# Designing a minibinder for an EF-1-gamma C-terminal domain-containing protein

The target was an EF-1-gamma C-terminal domain-containing protein from Euteleostomi.

Target sequence, possibly a single domain: MGPYWARWSIWYAEYRYPEELTQTFMSCNLITGMFQRLDKLRKNAFASVILFGTNNASSISGVWVFRGQELAFTLCPDWQVDYESYAWRKLDPDSAECRALVKEYFSWEGDFQHVGKAFNQGKIFK

Starting binder sequence: MSPEEQEERFLRLLAAAARESPRVKRRLIDIFESMARAAEENGEDGLSAKEIARFLRAVADEYEQQ

In silico complex, binder last:
């Protein structure tokens, strides 16, 4: 039994190196590999991470929900690569931006105007 | 802001998104059911079954009325 985690936080994560995303199947493997390394977070987090675009013109971004107000990546050295590979921005749950991101990223529907590339594949961390 | 108030803002956001989008609703229900199963299997500290059940009820109550 650990401490109760009374507060949830919502974060937007954008992969920092879109120029390295040359083939979409490898980009999908990059996402699933991250999910595998973060396995212990599943009991206190969930997320939707989306691959956008096509070969040589891709991006990855996601909406992550963590129990607690801090990102847990600093708790485990094995998570540092994934933490450092994304730019993280905390969202305000009362904001129109947060509501729109939650709706688009968890439905996989929408314009995704902030991205500028077409939806390719979504993956759920749970 | 108290922990209870922060949790209520979060629940309100998810419930509103689920009400406005049937696909979000289905996905959130699937996510929370999966998390509940994992919590039972591991027996470790984490999301409590009561918290997950509150969430499932808030998000899914309209679906059960159908």
């Amino acid at each position: 039994m650990g401490p109760y985690w009374a507060r949830w936080s919502i974060w937007y994560a954008e992969y920092r190196y879109p120029e390295e995303l040359t083939q979409t199947f490898m980009s999908c493997n990059l996402i699933t590999g991250m999910f595998q390394r973060l396995d212990k977070l599943r009991k206190n987090a969930f997320a939707s991470v989306i691959l956008f675009g096509t070969n040589n013109a891709s991006s990855i971004s996601g909406v992550w929900v963590f129990r607690g107000q801090e990102l847990a990546f600093t708790l485990c050295p094995d998570w540092q690569v994934d933490y450092e590979s994304y730019a993280w921005r905390k969202l305000d749950p009362d904001s129109a931006e947060c509501r729109a991101l939650v709706k688009e990223y968890f439905s996989w529907e929408g314009d995704f105007q902030h991205v500028g590339k077409a939806f390719n594949q979504g993956k759920i961390f749970k | 802001m108290s922990p209870e108030e922060q949790e209520e803002r979060f629940l309100r956001l998810l419930a509103a998104a689920a009400r406005e989008s049937p696909r979000v609703k289905r996905r959130l229900i699937d996510i929370f059911e999966s998390m509940a199963r994992a919590a039972e299997e591991n027996g470790e500290d984490g999301l409590s079954a009561k918290e997950i059940a509150r969430f499932l009820r808030a998000v899914a109550d309209e679906y059960e009325q159908q």

All structures and binding effects described here were predicted by computation, not measured.

## Helices 1 and 2 at the target surface

The first variant, A17R in binder helix 1, was predicted to impair binding severely. The alanine had only grazed target V102 and K103, and with arginine the binder could not be placed reliably. A long, positive side chain was probably hard to fit so close to the target's own positive R99 and K103. The starting design remained the current lead.

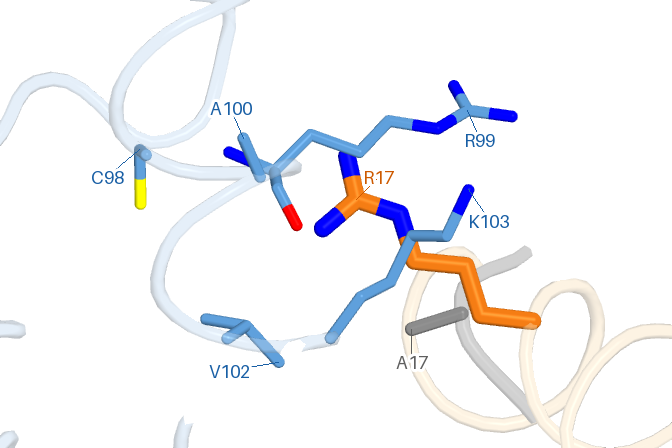
A17R laid onto the earlier pose, with the old side chain in gray, the new one in orange, and target C98, R99, A100, V102 and K103 in blue. Each close-up shows one of several predicted models, with close polar atoms joined by dashes; the text goes by what most predictions agree on, which may be fewer bonds.

M35W, in helix 2, left predicted binding essentially unchanged and was not kept. Methionine had rested against target F46. Tryptophan also reached target W8 and A45 and hydrogen-bonded to the backbone of target R42, but the broader footprint brought no evident benefit.

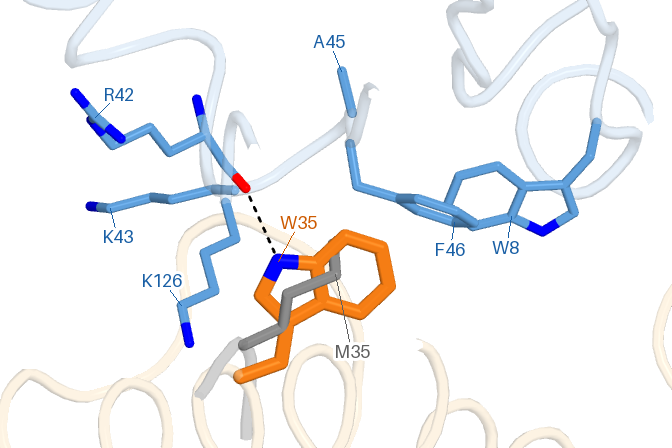
M35W with target W8, R42, K43, A45, F46 and K126.

V24S, also in helix 2, was predicted to impair binding. Valine had nestled against target K103, F106 and S107. Serine still touched F106 and formed hydrogen bonds to the backbone of K103 and S107. A hydroxyl must give up bonds to water when it is buried, so these new bonds may not have repaid the loss of valine's nonpolar surface.

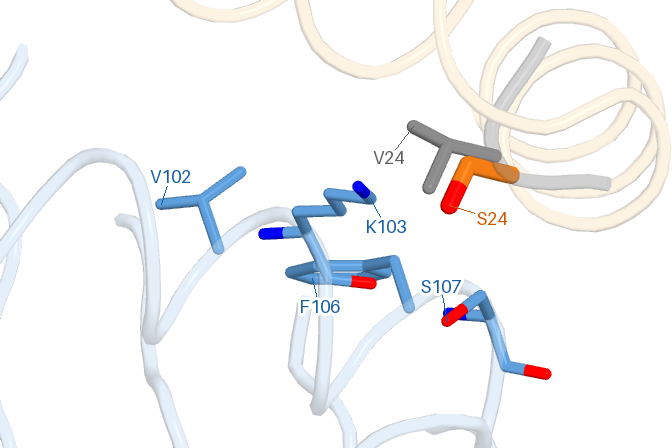
V24S beside target V102, K103, F106 and S107.

One turn along the helix, L28Q greatly impaired predicted binding. Leucine had made only light contact with target F46 and F106, yet the glutamine variant had no dependable binding orientation. A polar amide probably suited this aromatic neighborhood poorly, and it may also have disturbed the binder's own core.

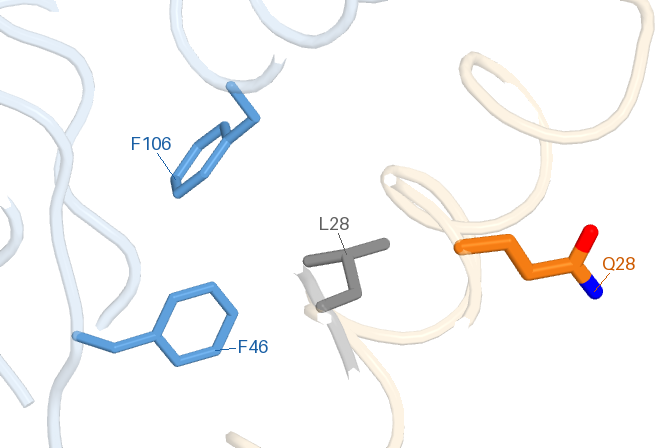
L28Q laid onto the earlier pose, near target F46 and F106.

## The start of helix 2 and target E109

With R23N, modelled binding stayed about the same. Arginine had lain against target S107 and E109 and formed a salt bridge with the latter. Asparagine kept the S107 contact and hydrogen-bonded to E109, so a neutral polar group seemed an adequate substitute.

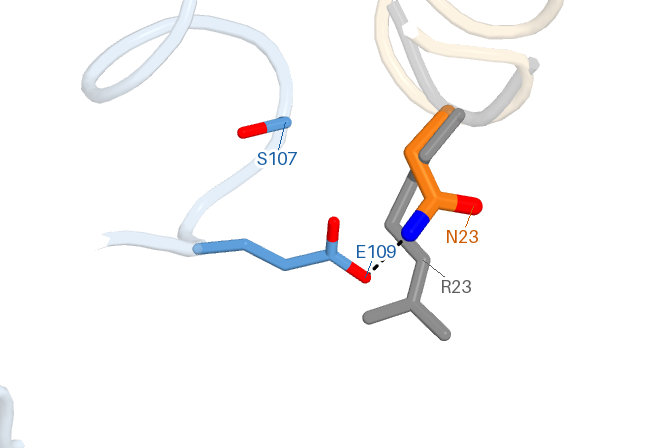
R23N with target S107 and E109.

R23Q was predicted to have little effect. Glutamine touched target S107 and E109 without a salt bridge, further evidence that this charge pair contributed little. Neither replacement for binder R23 was carried forward.

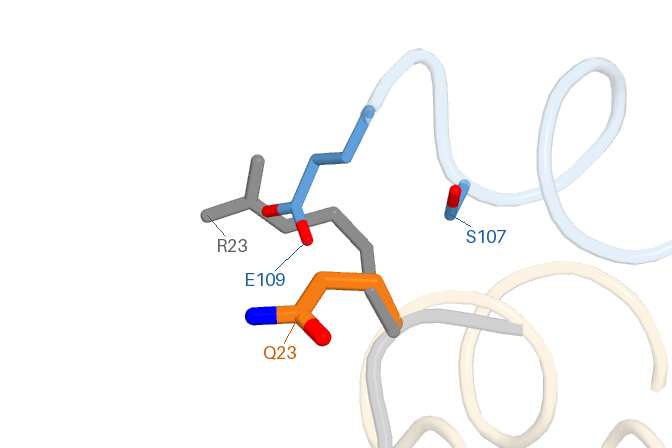
R23Q with target S107 and E109.

## Helix 3 near target R67 and W5

S48A was predicted to improve binding, and this variant became the current lead. Serine had brushed target R67, whereas alanine had no consistent partner on the target. Elsewhere, binder L13 gained contact with target C98 and V102, binder P3 met target R7, and binder F10 lost target I10. The local contacts did not explain the gain, although alanine favors helices and may have steadied helix 3.

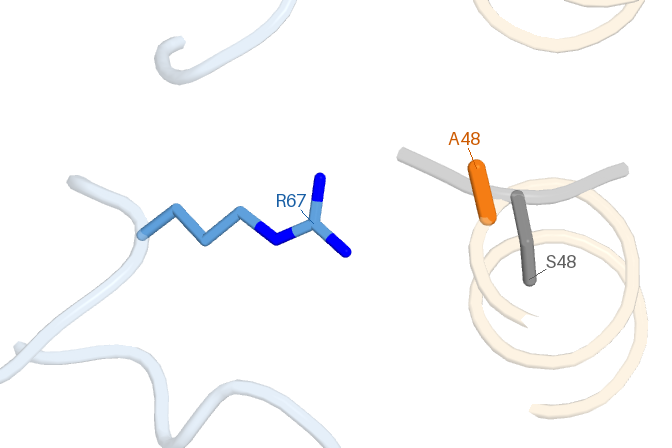
S48A near target R67.

Added to that lead, K50Y made no appreciable difference to computed binding and was dropped. Lysine had not engaged the target, while tyrosine leaned against target W5. Aromatic rings often pair well, but this pair may have been too exposed to add much.

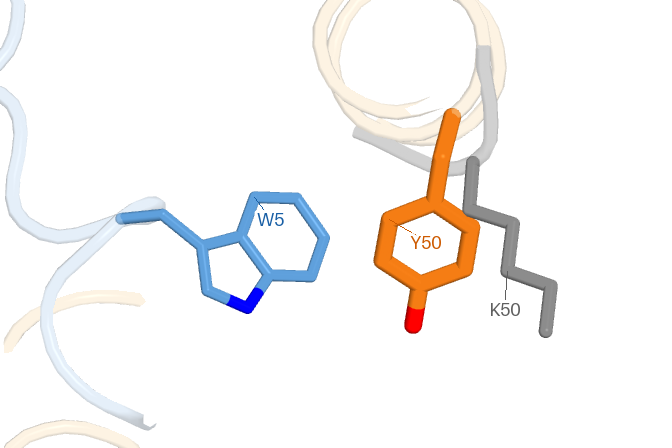
K50Y beside target W5.

## Around target F46 and F106

The next variant combined R27M, I31P and N42D in helix 2 and was predicted to impair binding sharply. Binder R27 had hydrogen-bonded to the backbone of target F106 and lain along target F106, W108 and I124. Binder I31 had touched target F46, F106, I124 and K126, while binder N42 had no lasting contact. After the mutations, no reliable complex emerged. Proline within a helix was a plausible culprit, as was the loss of arginine, but their effects could not be separated.

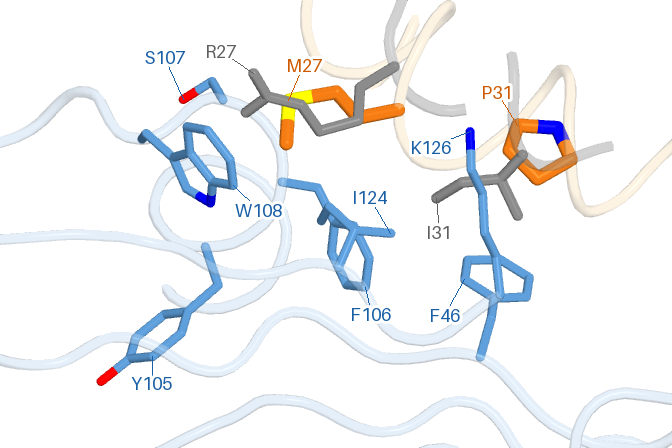
R27M and I31P with target F46, Y105, F106, S107, W108, I124 and K126.

A17Y, F32I and R54W, one in each helix, together impaired predicted binding. In place of alanine's light touch, tyrosine reached target I10, R99 and V102 and hydrogen-bonded to the backbone of target P93. Isoleucine lost the contact that binder F32 had made with target F46, and binder position 54 had no steady partner before or after. The whole binder also shifted, perhaps to accommodate tyrosine, though no single mutation could be blamed.

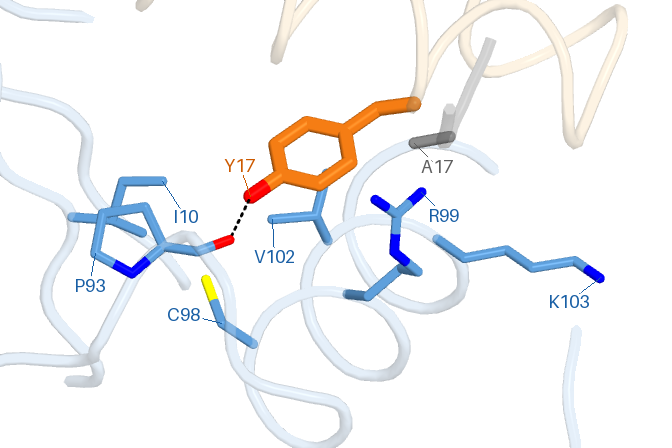
A17Y among target I10, P93, C98, R99, V102 and K103.

F32H, alone in helix 2, was predicted to impair binding. Histidine failed to keep phenylalanine's contact with target F46. Binder L28 also traded target F106 for F46, and binder F55 lost target W8. Both replacements tried at position 32 thus gave up F46, suggesting that reaching it required a large nonpolar ring.

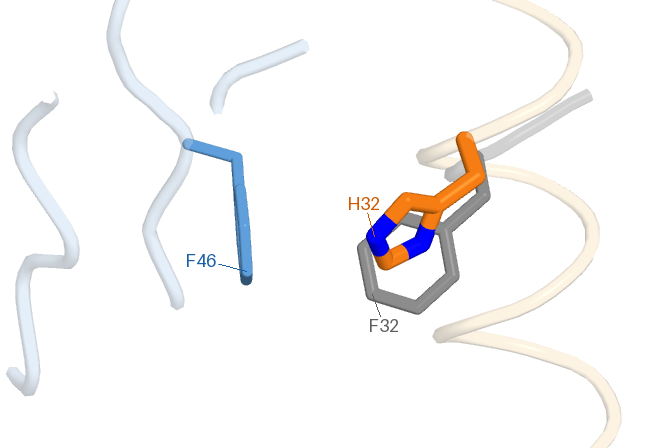
F32H near target F46.

For R27N, the prediction was a large impairment of binding. Asparagine preserved the hydrogen bond to the backbone of target F106 but lost arginine's close fit against target F106, W108 and I124. Binder E51 and F55 also lost their contacts with target W8. Arginine's value here seemed to lie in its long carbon chain and flat end group, which can cover aromatic and aliphatic surfaces beyond asparagine's reach.

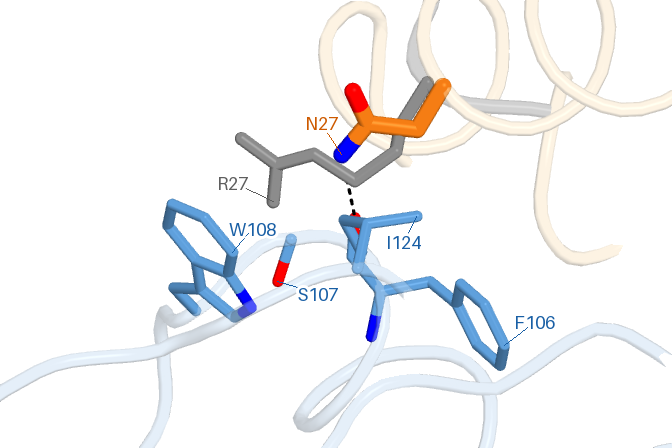
R27N with target F106, S107, W108 and I124.

D30Q, nearby in helix 2, was neutral for predicted binding. Aspartate had only skimmed target K126, and glutamine had no regular partner, consistent with a peripheral position. The current lead still carried S48A alone.

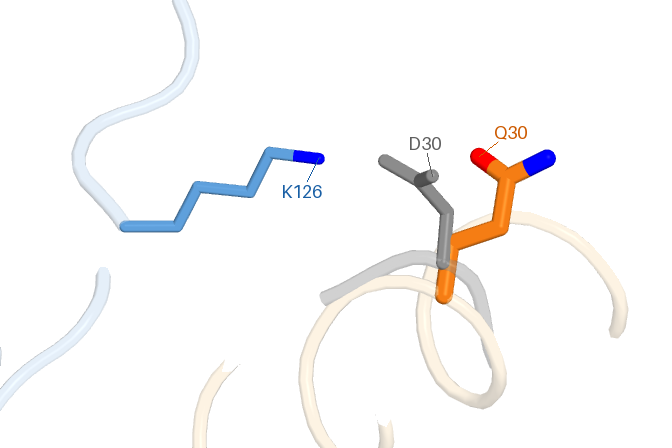
D30Q near target K126.

## The target's N-terminal segment

Q6L and E7R in helix 1, combined with E51R in helix 3, were predicted to impair binding drastically. In the current lead, binder Q6 had grazed target R7 and Q69, and binder E7 had formed a salt bridge with target R7. Binder E51 had touched target W5, hydrogen-bonded to target W8 and formed a salt bridge with target R67. The variant could not be positioned with confidence. Charge repulsion may have contributed, but this result alone could not locate the problem.

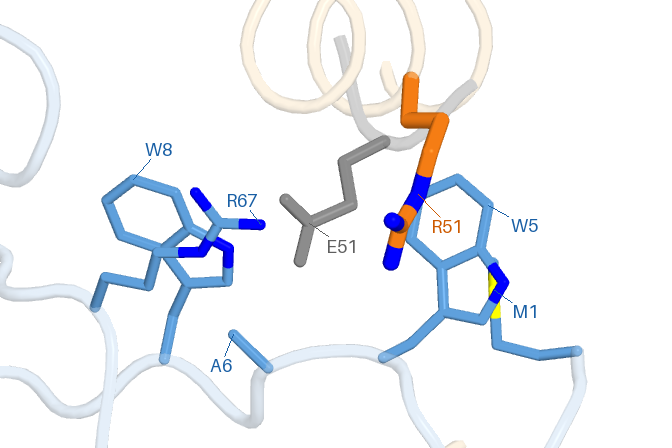
E51R in the combined variant, laid onto the earlier pose with target M1, W5, A6, W8 and R67.

E51R by itself was predicted to improve binding and joined S48A in the current lead. Arginine gave up glutamate's interactions with target W5, W8 and R67 and made no stable ones of its own. Meanwhile, binder F10 gained target I10, binder L28 gained target F46, and binder F32 gained target W8, although binder L13 and F55 lost some contact. The binder may have settled more favorably onto the hydrophobic surface. The preceding variant's loss therefore probably involved Q6L, E7R or both.

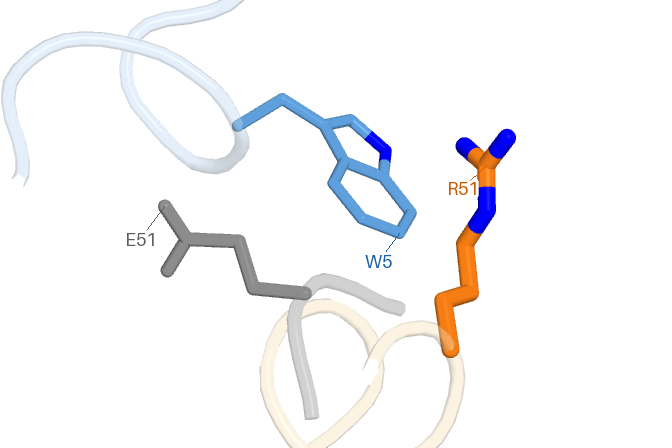
E51R near target W5, with the old binder laid onto the new pose.

## The hydrophobic surface and its rim

L13V, I31G and I52V, in helices 1, 2 and 3 respectively, together improved predicted binding, and all entered the current lead. Binder V13 kept leucine's contacts with target P93, C98 and R99. Binder G31 retained only a faint touch on target F46, giving up F106, I124 and K126, while binder V52 kept target W8 but lost W5.

New contacts appeared between binder A17 and target K103, binder F32 and target V65, and binder M35 and target N44. Each mutation shrank a side chain, which may have let the helices sit closer to the target, but none could be credited individually.

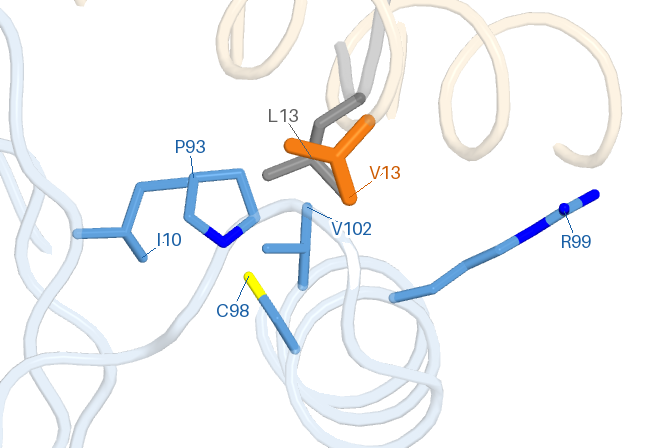
L13V with target I10, P93, C98, R99 and V102.

R23K and A38E in helix 2, with D45A in the following loop, left modelled binding much as it was and were not adopted. Lysine preserved arginine's salt bridge to target E109, and glutamate touched target R42 and K43 as alanine had. Binder position 45 lost only a marginal contact with target R67, so little of substance appeared to change.

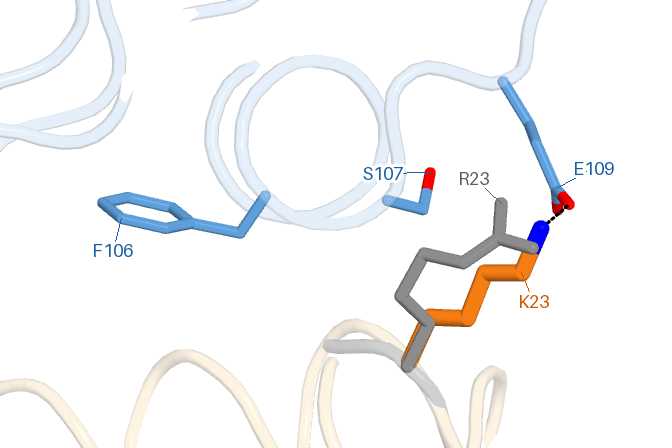
R23K with target F106, S107 and E109.

E7H, in helix 1, was predicted neither to improve nor to impair binding and was set aside. In this lead, the glutamate rested against target W5 and no longer formed a salt bridge with target R7. Histidine merely brushed target W8, suggesting that the interface now depended little on this position.

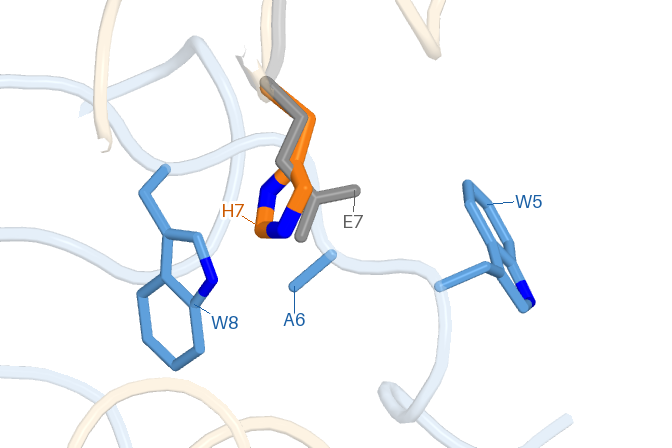
E7H near target W5, A6 and W8.

A38E alone had no notable effect on predicted binding, and the current lead stood. Both alanine and glutamate lay against target R42 and K43. Despite these positive neighbors, glutamate formed no salt bridge, which may explain why its charge added nothing.

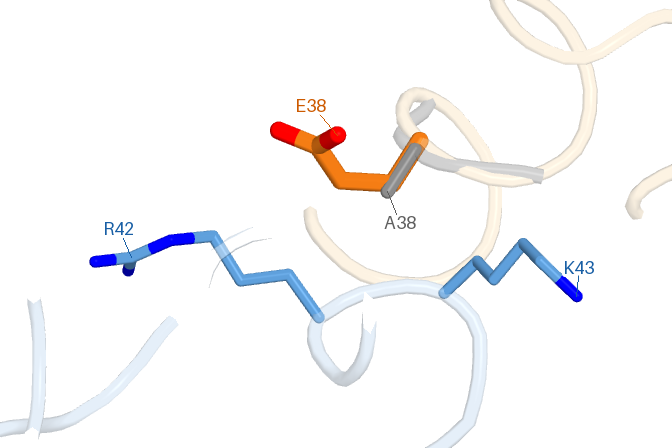
A38E beside target R42 and K43.

## The interface as a whole

The best design overall carried L13V, I31G, S48A, E51R and I52V. It was predicted to bind far better than the starting design, with a confidently modelled interface.

Final binder sequence: MSPEEQEERFLRVLAAAARESPRVKRRLIDGFESMARAAEENGEDGLAAKRVARFLRAVADEYEQQ

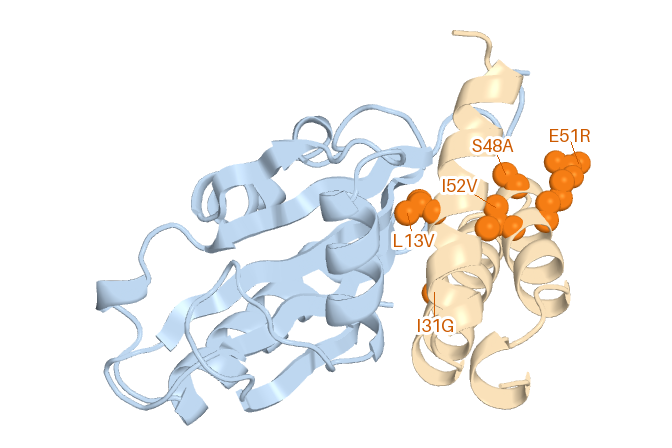
The final complex, with the target in pale blue, the binder in pale orange, and side chains that differ from the start as orange spheres.

The predictions favored a largely nonpolar face on binder helix 2, set against target F46 and F106. Its key residues were a compact hydrophobic V24, a long R27 extending to target W108 and I124, a nonpolar L28 and an aromatic F32. On helix 1, binder F10 covered target W8, I10 and V65, and binder E20 formed salt bridges with target R99 and K103, though neither was tested by mutation.

Around this center, the predictions favored small side chains: alanine at binder positions 17 and 48, and V13, G31 and V52 as a set. Arginine was preferred to glutamate at binder position 51, even at the cost of a salt bridge. Binder positions 23, 30, 35, 38 and 50 tolerated the replacements tried without benefiting from them.

The predictions argued against polar replacements at binder positions 24, 28 and 32, a short side chain at 27 and a bulky one at 17. Proline within helix 2 and the Q6L and E7R pair were also suspect, although tested only alongside other mutations. Overall, a close hydrophobic fit appeared to matter more for predicted binding than added hydrogen bonds or charge pairs.